# Fitting an antibody to a Nocardia winged helix protein

Let's begin with the surface the antibody covers. A short loop, in which a proline is followed by two glycines, lies beside a piece of strand and several stretches of helix that carry both acidic and basic side chains. This patch belongs to our target, a winged helix DNA-binding protein from Nocardia.

Here is the target sequence: MHTNLTESQAAVLAVLEPGGILSIDQLARDAQLTTLRTRSAISALRSRGLVAAGAGTRSSRYQITPRGRGAAHTRARVAR

And here is the starting antibody Fv: VH: QVQLVESGGGVVQPGGSLRLSCAASGFTLSDHYMHWVRQVPGKGLEWVAIISARTGIGYYADSVQGRFTISRDNSKKTLFLRMNSLRAEDTAVYYCAKSAPGWRYFDYWGQGTLVTVSS VL: DIQMTQSPSTLSASVGDRVTITCRASQGIYDAAAWYQQKPGKAPKLLIYKASSLQSGVPSRFSGSGSGTEFTLTITSLQPEDFATYYCQQAFQWTTFGQGTKVEIK

Co-folded model of the target and the binder:
Amino acid sequence: MHTNLTESQAAVLAVLEPGGILSIDQLARDAQLTTLRTRSAISALRSRGLVAAGAGTRSSRYQITPRGRGAAHTRARVAR
Amino acid sequence: QVQLVESGGGVVQPGGSLRLSCAASGFTLSDHYMHWVRQVPGKGLEWVAIISARTGIGYYADSVQGRFTISRDNSKKTLFLRMNSLRAEDTAVYYCAKSAPGWRYFDYWGQGTLVTVSS
Amino acid sequence: DIQMTQSPSTLSASVGDRVTITCRASQGIYDAAAWYQQKPGKAPKLLIYKASSLQSGVPSRFSGSGSGTEFTLTITSLQPEDFATYYCQQAFQWTTFGQGTKVEIK
């Protein structure tokens, strides 16, 4: 908790950790969150530089940043 | 020591189905991102699919989306690729590969299994 | 899709030569690049990850450099066992590979 991701933020970051570029709807489905909570989590993760909006997409899609990978690895035994 | 062994390859007609298996040893399967990567004989490498270590959700290259399914059985330490609606362009050697969590750099590979799609 | 374009496609070299292979990404990928070696009938082997980090067990004559869109694999003194095909990889947005560079004996 001291790097201070909420449960929703951690769930969204975990879904993005494989390195994909995903829409809010896909993130909500995969993280098992409402779209409202997913948008809130994405906003928070973006403000911390852990997630970025993808370029050139038909709808807003999001991907993990290098800093976000570091944050995800710090919380998991599967870090590297 | 990490070891990956693919099986289930063979000859199948267009439109057919096949399931590939990858037996994993030397690590805990559910702790690692697992991938399928294919290579047409004499050609380059193409990533096919990943299964997330944390969520178990599969993601796919556009070329196979909707036709292929990646899955795993953690108790049997086995990764699977179910291939439906096979096409001639799916003919390739299929590799099972492991990456470190959070990265898609493939540090361990199996020796591959050949899938031939021909009439 | 992020495309990775390797050059050259084929390279002839002698033992002891300094060999350089380049890879260009169609958009910026930070340092999310890797290099693999593949010999006929074998699976690829990871050489370099995160653009410049040497994989454990890989000889120090292999090195990687670059960031953003341009990446380079260098072999400082080519050995007989280094004749192989080399692939670059982007691991930034899903993953894609370059088309390969075959290093042949002159």

All the structures here are computed, and every statement about binding comes from a prediction for the interface, not a measurement. Antibody residues are marked heavy or light and numbered sequentially along each chain; unmarked residues are the target's. A script chooses the edits, and each mutant is made from and compared with the best design so far, the incumbent.

## 1. Heavy Y33M and light W94S

We start with heavy Y33M and light W94S, and predicted binding is much weaker. In the starting design, heavy Tyr33 hydrogen-bonds to target Glu17 and rests against Pro18, while light Trp94 covers Gly20 and Leu22. The mutant cannot be placed reliably on the target. Removing both rings probably leaves the loop poorly supported, though we can't divide the blame.

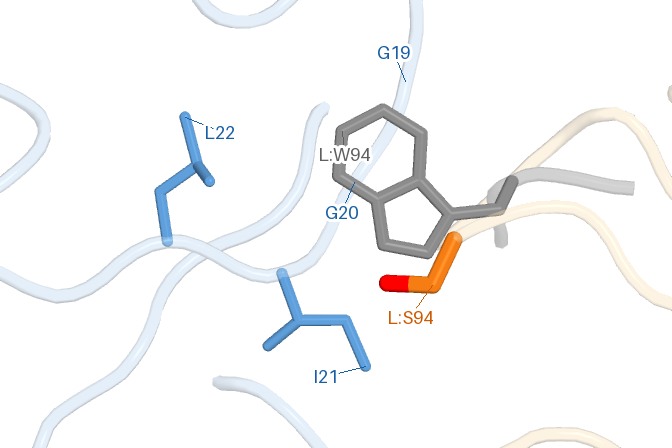
Light W94S beside target Gly19, Gly20, Ile21 and Leu22, with the old side chain gray, the new one orange and target residues blue. Dashes in these pictures mark polar contacts in a single prediction; only those that persist from model to model count as bonds in the text.

## 2. Light F92D

Light F92D, on its own, is predicted to be strongly deleterious. Light Phe92 lies against target Gln63, and its backbone hydrogen-bonds to Arg69. You might think an aspartate would suit that arginine, yet no dependable binding arrangement emerges. Perhaps the lost packing and the cost of stripping water from a carboxylate outweigh any attraction.

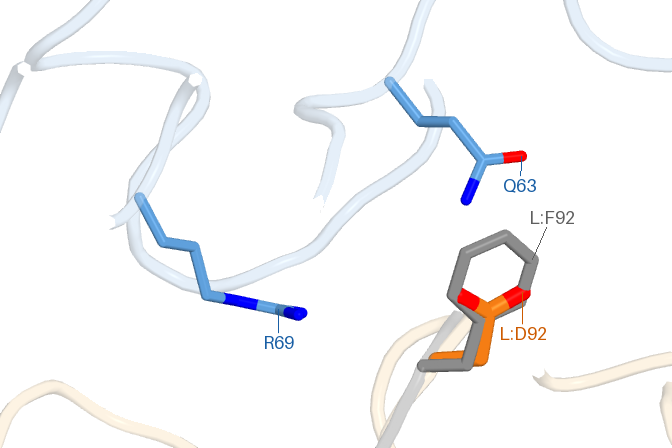
Light F92D laid onto the incumbent's pose, with target Gln63 and Arg69.

## 3. Heavy Y59L and light A91R

Heavy Y59L with light A91R is expected to reduce affinity sharply. Heavy Tyr59 touches target Leu22 and hydrogen-bonds to Asp30, a bond that a leucine side chain cannot make. The backbone of light Ala91 bonds to Arg69, so an arginine here could bring both crowding and charge repulsion. Either might explain why the modelled complex becomes uncertain.

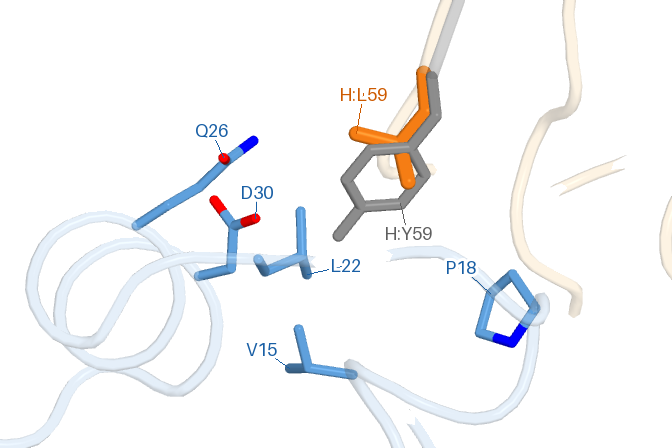
Heavy Y59L overlaid on the incumbent's pose, near target Pro18, Leu22 and Asp30.

## 4. Heavy I50E and G102A

With heavy I50E and G102A, predicted binding is far weaker. Heavy Ile50 offers target Pro18 a nonpolar surface, which glutamate replaces with a charge. Heavy Gly102 only grazes Glu17, Arg69 and His73, but even a methyl group could restrict the shape of its loop. We have no trustworthy structure for choosing between these explanations.

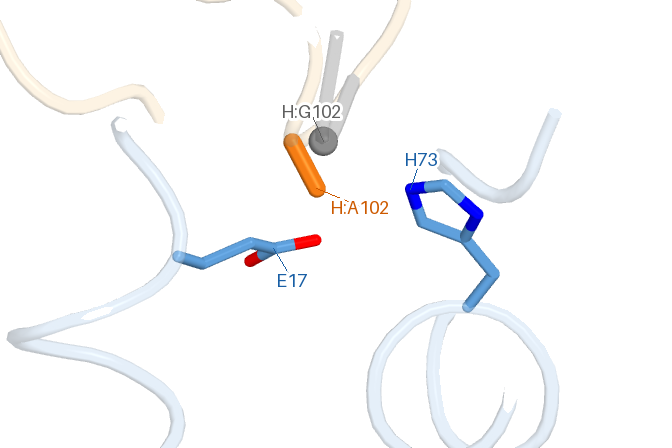
Heavy G102A placed on the incumbent's pose, beside target Glu17 and His73.

## 5. Heavy R54T and R104L, light W94F

This mutant combines heavy R54T, heavy R104L and light W94F, and it is expected to enhance affinity. Heavy Arg104 hydrogen-bonds to the backbone of target Glu17 and Pro18, but sits close to the positive Arg69. Leucine gives up those bonds and packs against Pro18 and Arg69, plausibly relieving repulsion.

Light Phe94 covers Pro18, Gly19 and Gly20, and its backbone bonds to Pro18 where the tryptophan's bonds to Gly19. Heavy Thr54 keeps only a trace of the arginine's contact with Ala14. Elsewhere, heavy Gly102 gains a backbone bond to Glu17, and light Ala91 loses its bond to Arg69. No single edit can claim the credit, and all three enter the new incumbent.

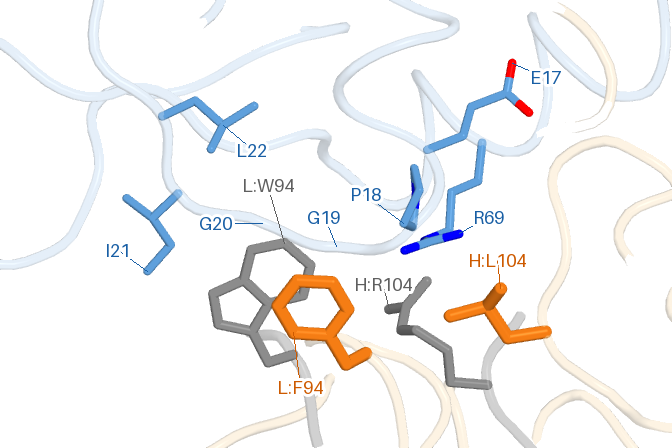
Light W94F and heavy R104L, with target Glu17 through Leu22 and Arg69.

## 6. Light Y30F and F92P

Light Y30F plus F92P is predicted to be highly deleterious. In the starting design, light Tyr30 leans on target Pro66 and the light Phe92 backbone bonds to Arg69. The first edit removes only a hydroxyl, whereas proline removes an aromatic ring and constrains the backbone. That makes proline the likelier culprit, but the edits come together and the mutant's placement is unreliable.

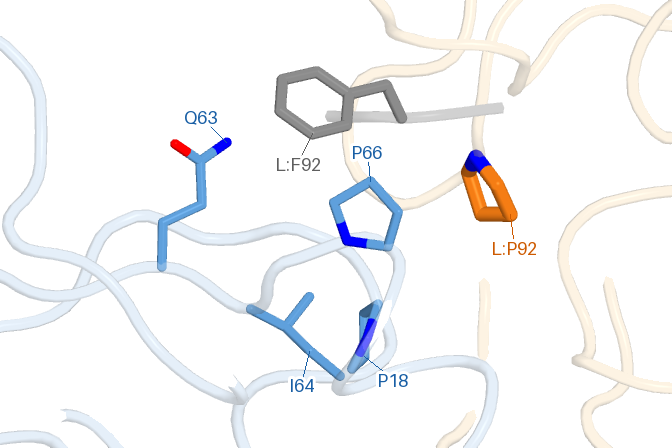
Light F92P laid onto the incumbent's pose, with target Pro18, Gln63, Ile64 and Pro66.

## 7. Light F94L

Now take light F94L alone: predicted binding is weaker. Leucine keeps the backbone bond to target Pro18 and still touches Pro18, Gly19 and Gly20, so the local contacts don't explain the drop. Farther away, heavy Thr55 reaches Ala14 and Val15, while heavy Pro101 leaves Ala76 and heavy Gly102 loses a bond to Arg69. A flat ring may simply fit a glycine-rich surface better than a branched chain does.

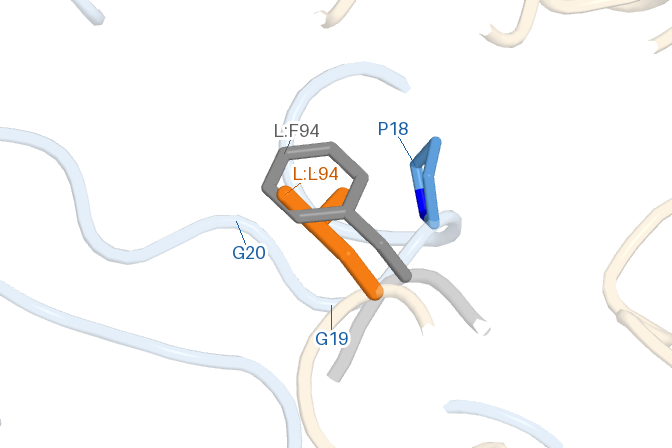
Light F94L against target Pro18, Gly19 and Gly20.

## 8. Heavy I50K

Heavy I50K is expected to reduce affinity greatly. The isoleucine packs against target Pro18, and with lysine the antibody finds no convincing position. Both charges have now fared badly here, although only lysine is tested alone. The natural inference is that this spot beside the proline ring prefers a nonpolar side chain.

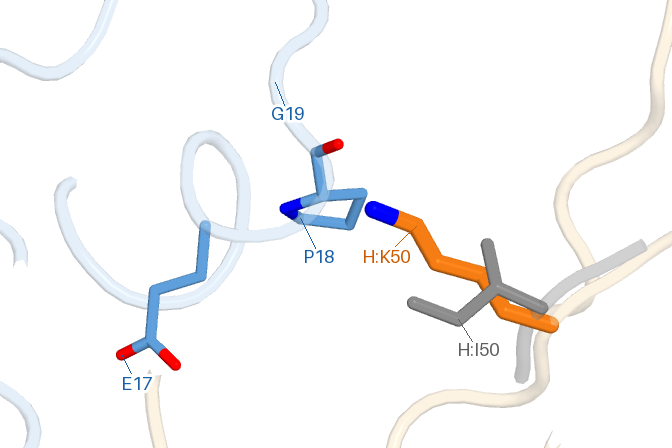
Heavy I50K overlaid on the incumbent's pose, near target Glu17, Pro18 and Gly19.

## 9. Heavy Y59A and G102S, light F94W

For heavy Y59A and G102S with light F94W, predicted binding is much weaker. Alanine removes the ring that meets target Pro18 and the hydroxyl that bonds to Asp30. Serine replaces a glycine whose backbone bonds to Glu17 and Arg69. The new contacts are too uncertain to read, but the starting design accommodates light Trp94, so suspicion leans toward the heavy edits.

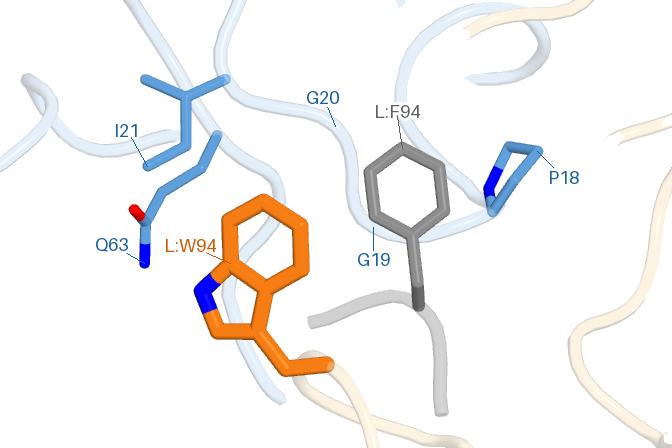
Light F94W, with target Pro18 through Ile21 and Gln63.

## 10. Light A32Y

The single edit light A32Y is predicted to be beneficial. Alanine has no consistent contact with the target, whereas tyrosine reaches Pro66 and Arg69. An aromatic face suits both a proline ring and the long side chain of arginine, so it probably fills unused space.

Light Ala91 also regains its backbone bond to Arg69, and light Gln93 meets Ile21, while some heavy-chain contacts drop away, including the bond from heavy Gly102 to Glu17. This mutant becomes the incumbent.

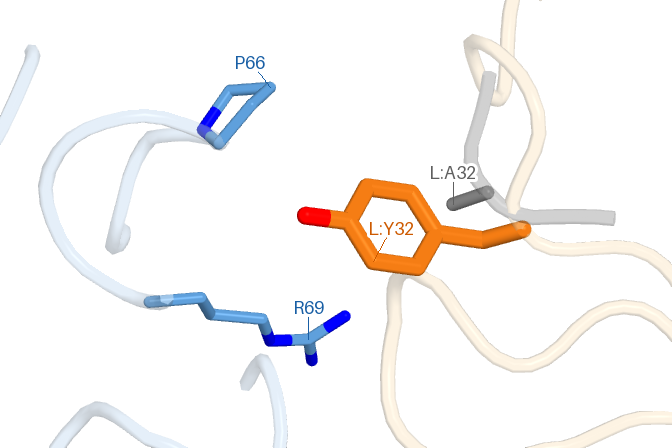
Light A32Y beside target Pro66 and Arg69.

## 11. Light F94V

Light F94V is expected to reduce affinity by a wide margin. The incumbent's phenylalanine lies over target Pro18 and Gly20 and makes a backbone bond to Pro18; valine yields no well-defined complex. Being short and branched next to the backbone, it probably cannot cover the loop. That fits the milder loss with the longer leucine, though that comes from an earlier incumbent.

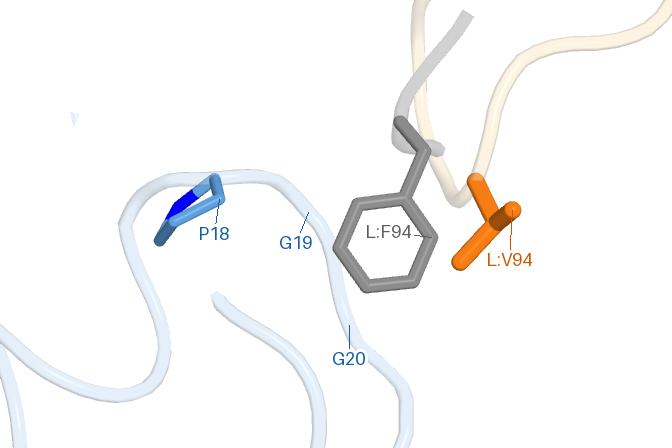
Light F94V next to target Pro18, Gly19 and Gly20.

## 12. Heavy Y59G, G102F and L104F

Together, heavy Y59G, G102F and L104F are predicted to be severely deleterious. In the incumbent, heavy Tyr59 bonds to target Asp30, the heavy Gly102 backbone bonds to His73, and heavy Leu104 touches Pro18. The mutant deletes the tyrosine side chain and puts two rings into one loop. Lost bonding and crowding are both plausible, but its placement is too doubtful to tell.

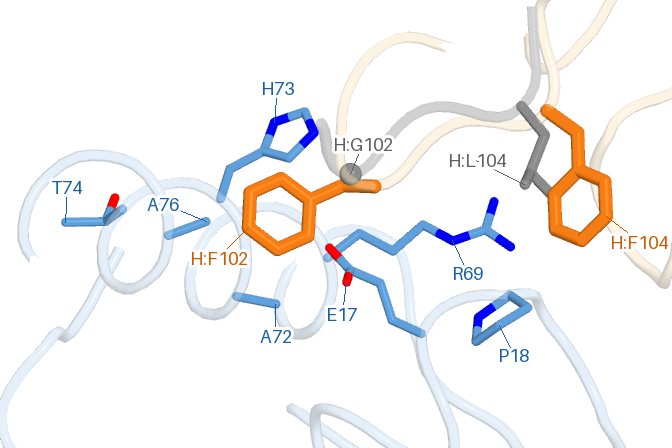
Heavy G102F and L104F laid onto the incumbent's pose, among target residues including Glu17, Pro18, Arg69 and His73.

## 13. Heavy Y33W and G102L, light Y32K

Next come heavy Y33W, heavy G102L and light Y32K, and predicted binding is far weaker. Heavy Trp33 still covers target Glu17 and Pro18, without the hydrogen bond. Heavy Leu102 touches His73 in place of glycine's backbone bond, and heavy Tyr59 loses its bond to Asp30. Light Lys32 keeps Pro66 but loses Arg69, as you might expect of two positive side chains. The damage could be shared among these changes.

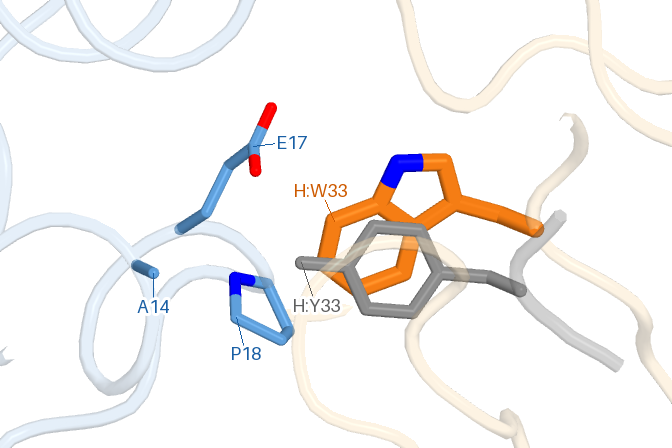
Heavy Y33W, with target Ala14, Glu17 and Pro18.

## 14. Heavy Y33F and A53D

With heavy Y33F and A53D, predicted binding is stronger. Heavy Phe33 keeps the packing against target Glu17 and Pro18, so the tyrosine's hydrogen bond appears dispensable in this setting. Heavy Ala53 has no regular partner, but aspartate forms a salt bridge with Arg77, which may outweigh its closeness to the negative Glu17.

Heavy Thr55 also settles against Ala14 and Val15. Pro18 gains heavy Tyr59 as a neighbour while losing heavy Ile50 and heavy Leu104. We can't separate the two edits, and both pass into the new incumbent.

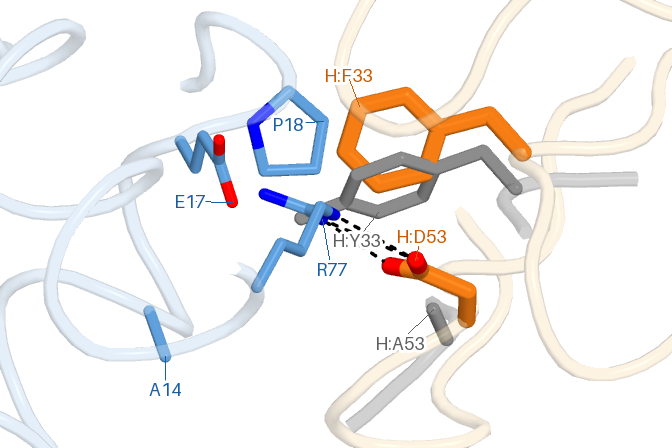
Heavy Y33F and A53D, with target Ala14, Glu17, Pro18 and Arg77.

## 15. Heavy S99G and W103G, light A91S

Heavy S99G and W103G with light A91S are expected to reduce affinity. Neither heavy position holds a steady contact before or after, and light Ser91 preserves the backbone bond to target Arg69, so direct contacts offer little explanation. Light Phe94 does lose its backbone bond to Pro18. Perhaps the added glycines loosen the heavy loop and shift how the antibody sits.

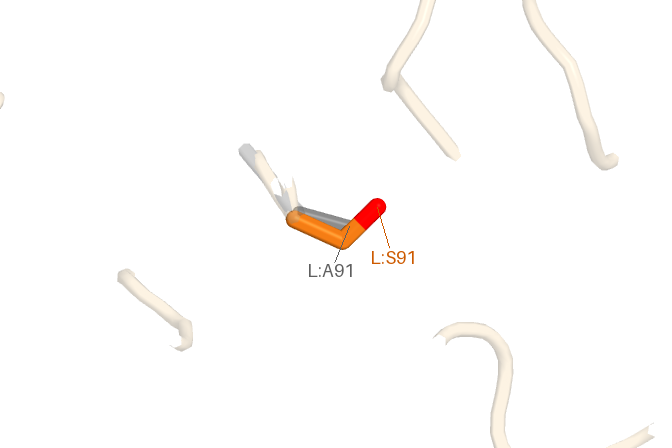
Light A91S, with no target residue close enough to be drawn.

## 16. Heavy S99G and P101E, light A91S

Combining heavy S99G and light A91S with heavy P101E is predicted to be deleterious. Glutamate, like proline, only brushes target His73 and Arg77, forming no salt bridge. Heavy Asp31 gains one with Arg80, but heavy Phe33 loses Pro18 and light Phe94 loses Gly19. A looser hold on the loop may be the cost, possibly caused by the edits shared with the previous mutant.

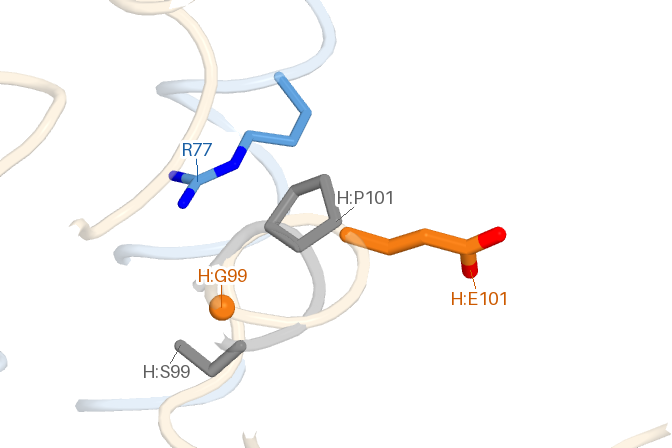
Heavy P101E and S99G, with target Arg77.

## 17. Light Q93A

Light Q93A is predicted to be neutral. Glutamine rests against target Ile21, whereas alanine just skims Gly19 and Gln63. Meanwhile, light Phe92 picks up Gln63, and the light Phe94 backbone bond moves from Pro18 to Gly19. Either the Ile21 contact matters little or these shifts compensate. The incumbent keeps its glutamine.

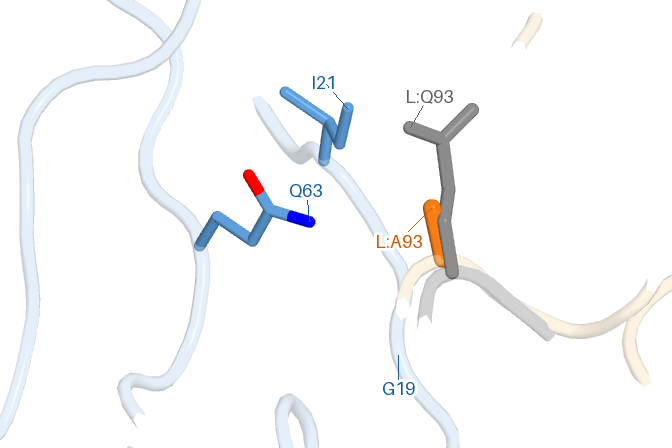
Light Q93A near target Gly19, Ile21 and Gln63.

## What this target wants from a binder

The best design overall is mutant 14, with predicted binding far stronger than at the start and a confidently modelled interface. It carries heavy Y33F, A53D, R54T and R104L, along with light A32Y and W94F.

Here is its sequence: VH: QVQLVESGGGVVQPGGSLRLSCAASGFTLSDHFMHWVRQVPGKGLEWVAIISDTTGIGYYADSVQGRFTISRDNSKKTLFLRMNSLRAEDTAVYYCAKSAPGWLYFDYWGQGTLVTVSS VL: DIQMTQSPSTLSASVGDRVTITCRASQGIYDYAAWYQQKPGKAPKLLIYKASSLQSGVPSRFSGSGSGTEFTLTITSLQPEDFATYYCQQAFQFTTFGQGTKVEIK

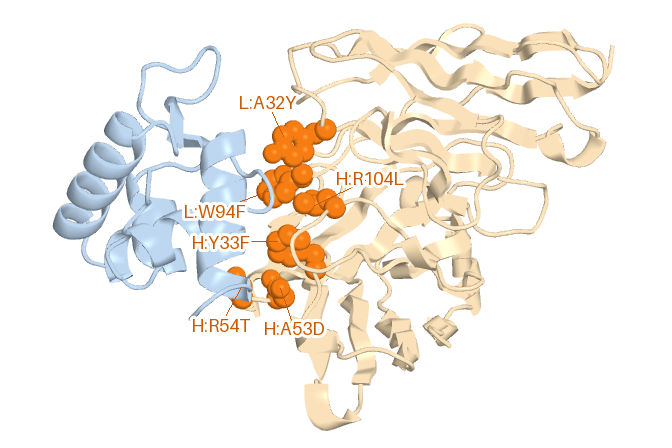
The whole final complex, with the target pale blue, the antibody pale orange and side chains that differ from the start as orange spheres.

The predictions favor aromatic rings around the target's proline and glycine loop: heavy Phe33, heavy Tyr59, which also bonds to Asp30, and light Phe94. They favor another ring, light Tyr32, against Pro66 and Arg69, with the backbones of light Ala91 and light Phe92 holding that arginine. Single edits support the rings at light 32, 92 and 94. An aspartate at heavy 53 facing Arg77 and an uncharged leucine at heavy 104 look helpful, though only combined edits support them.

They disfavor smaller aliphatic side chains at light 94, aspartate at light 92 and charge at heavy 50. Every mutant that replaces heavy Tyr59 or heavy Gly102 also fares badly, always alongside other edits, so the cautious reading of the predictions is to keep both.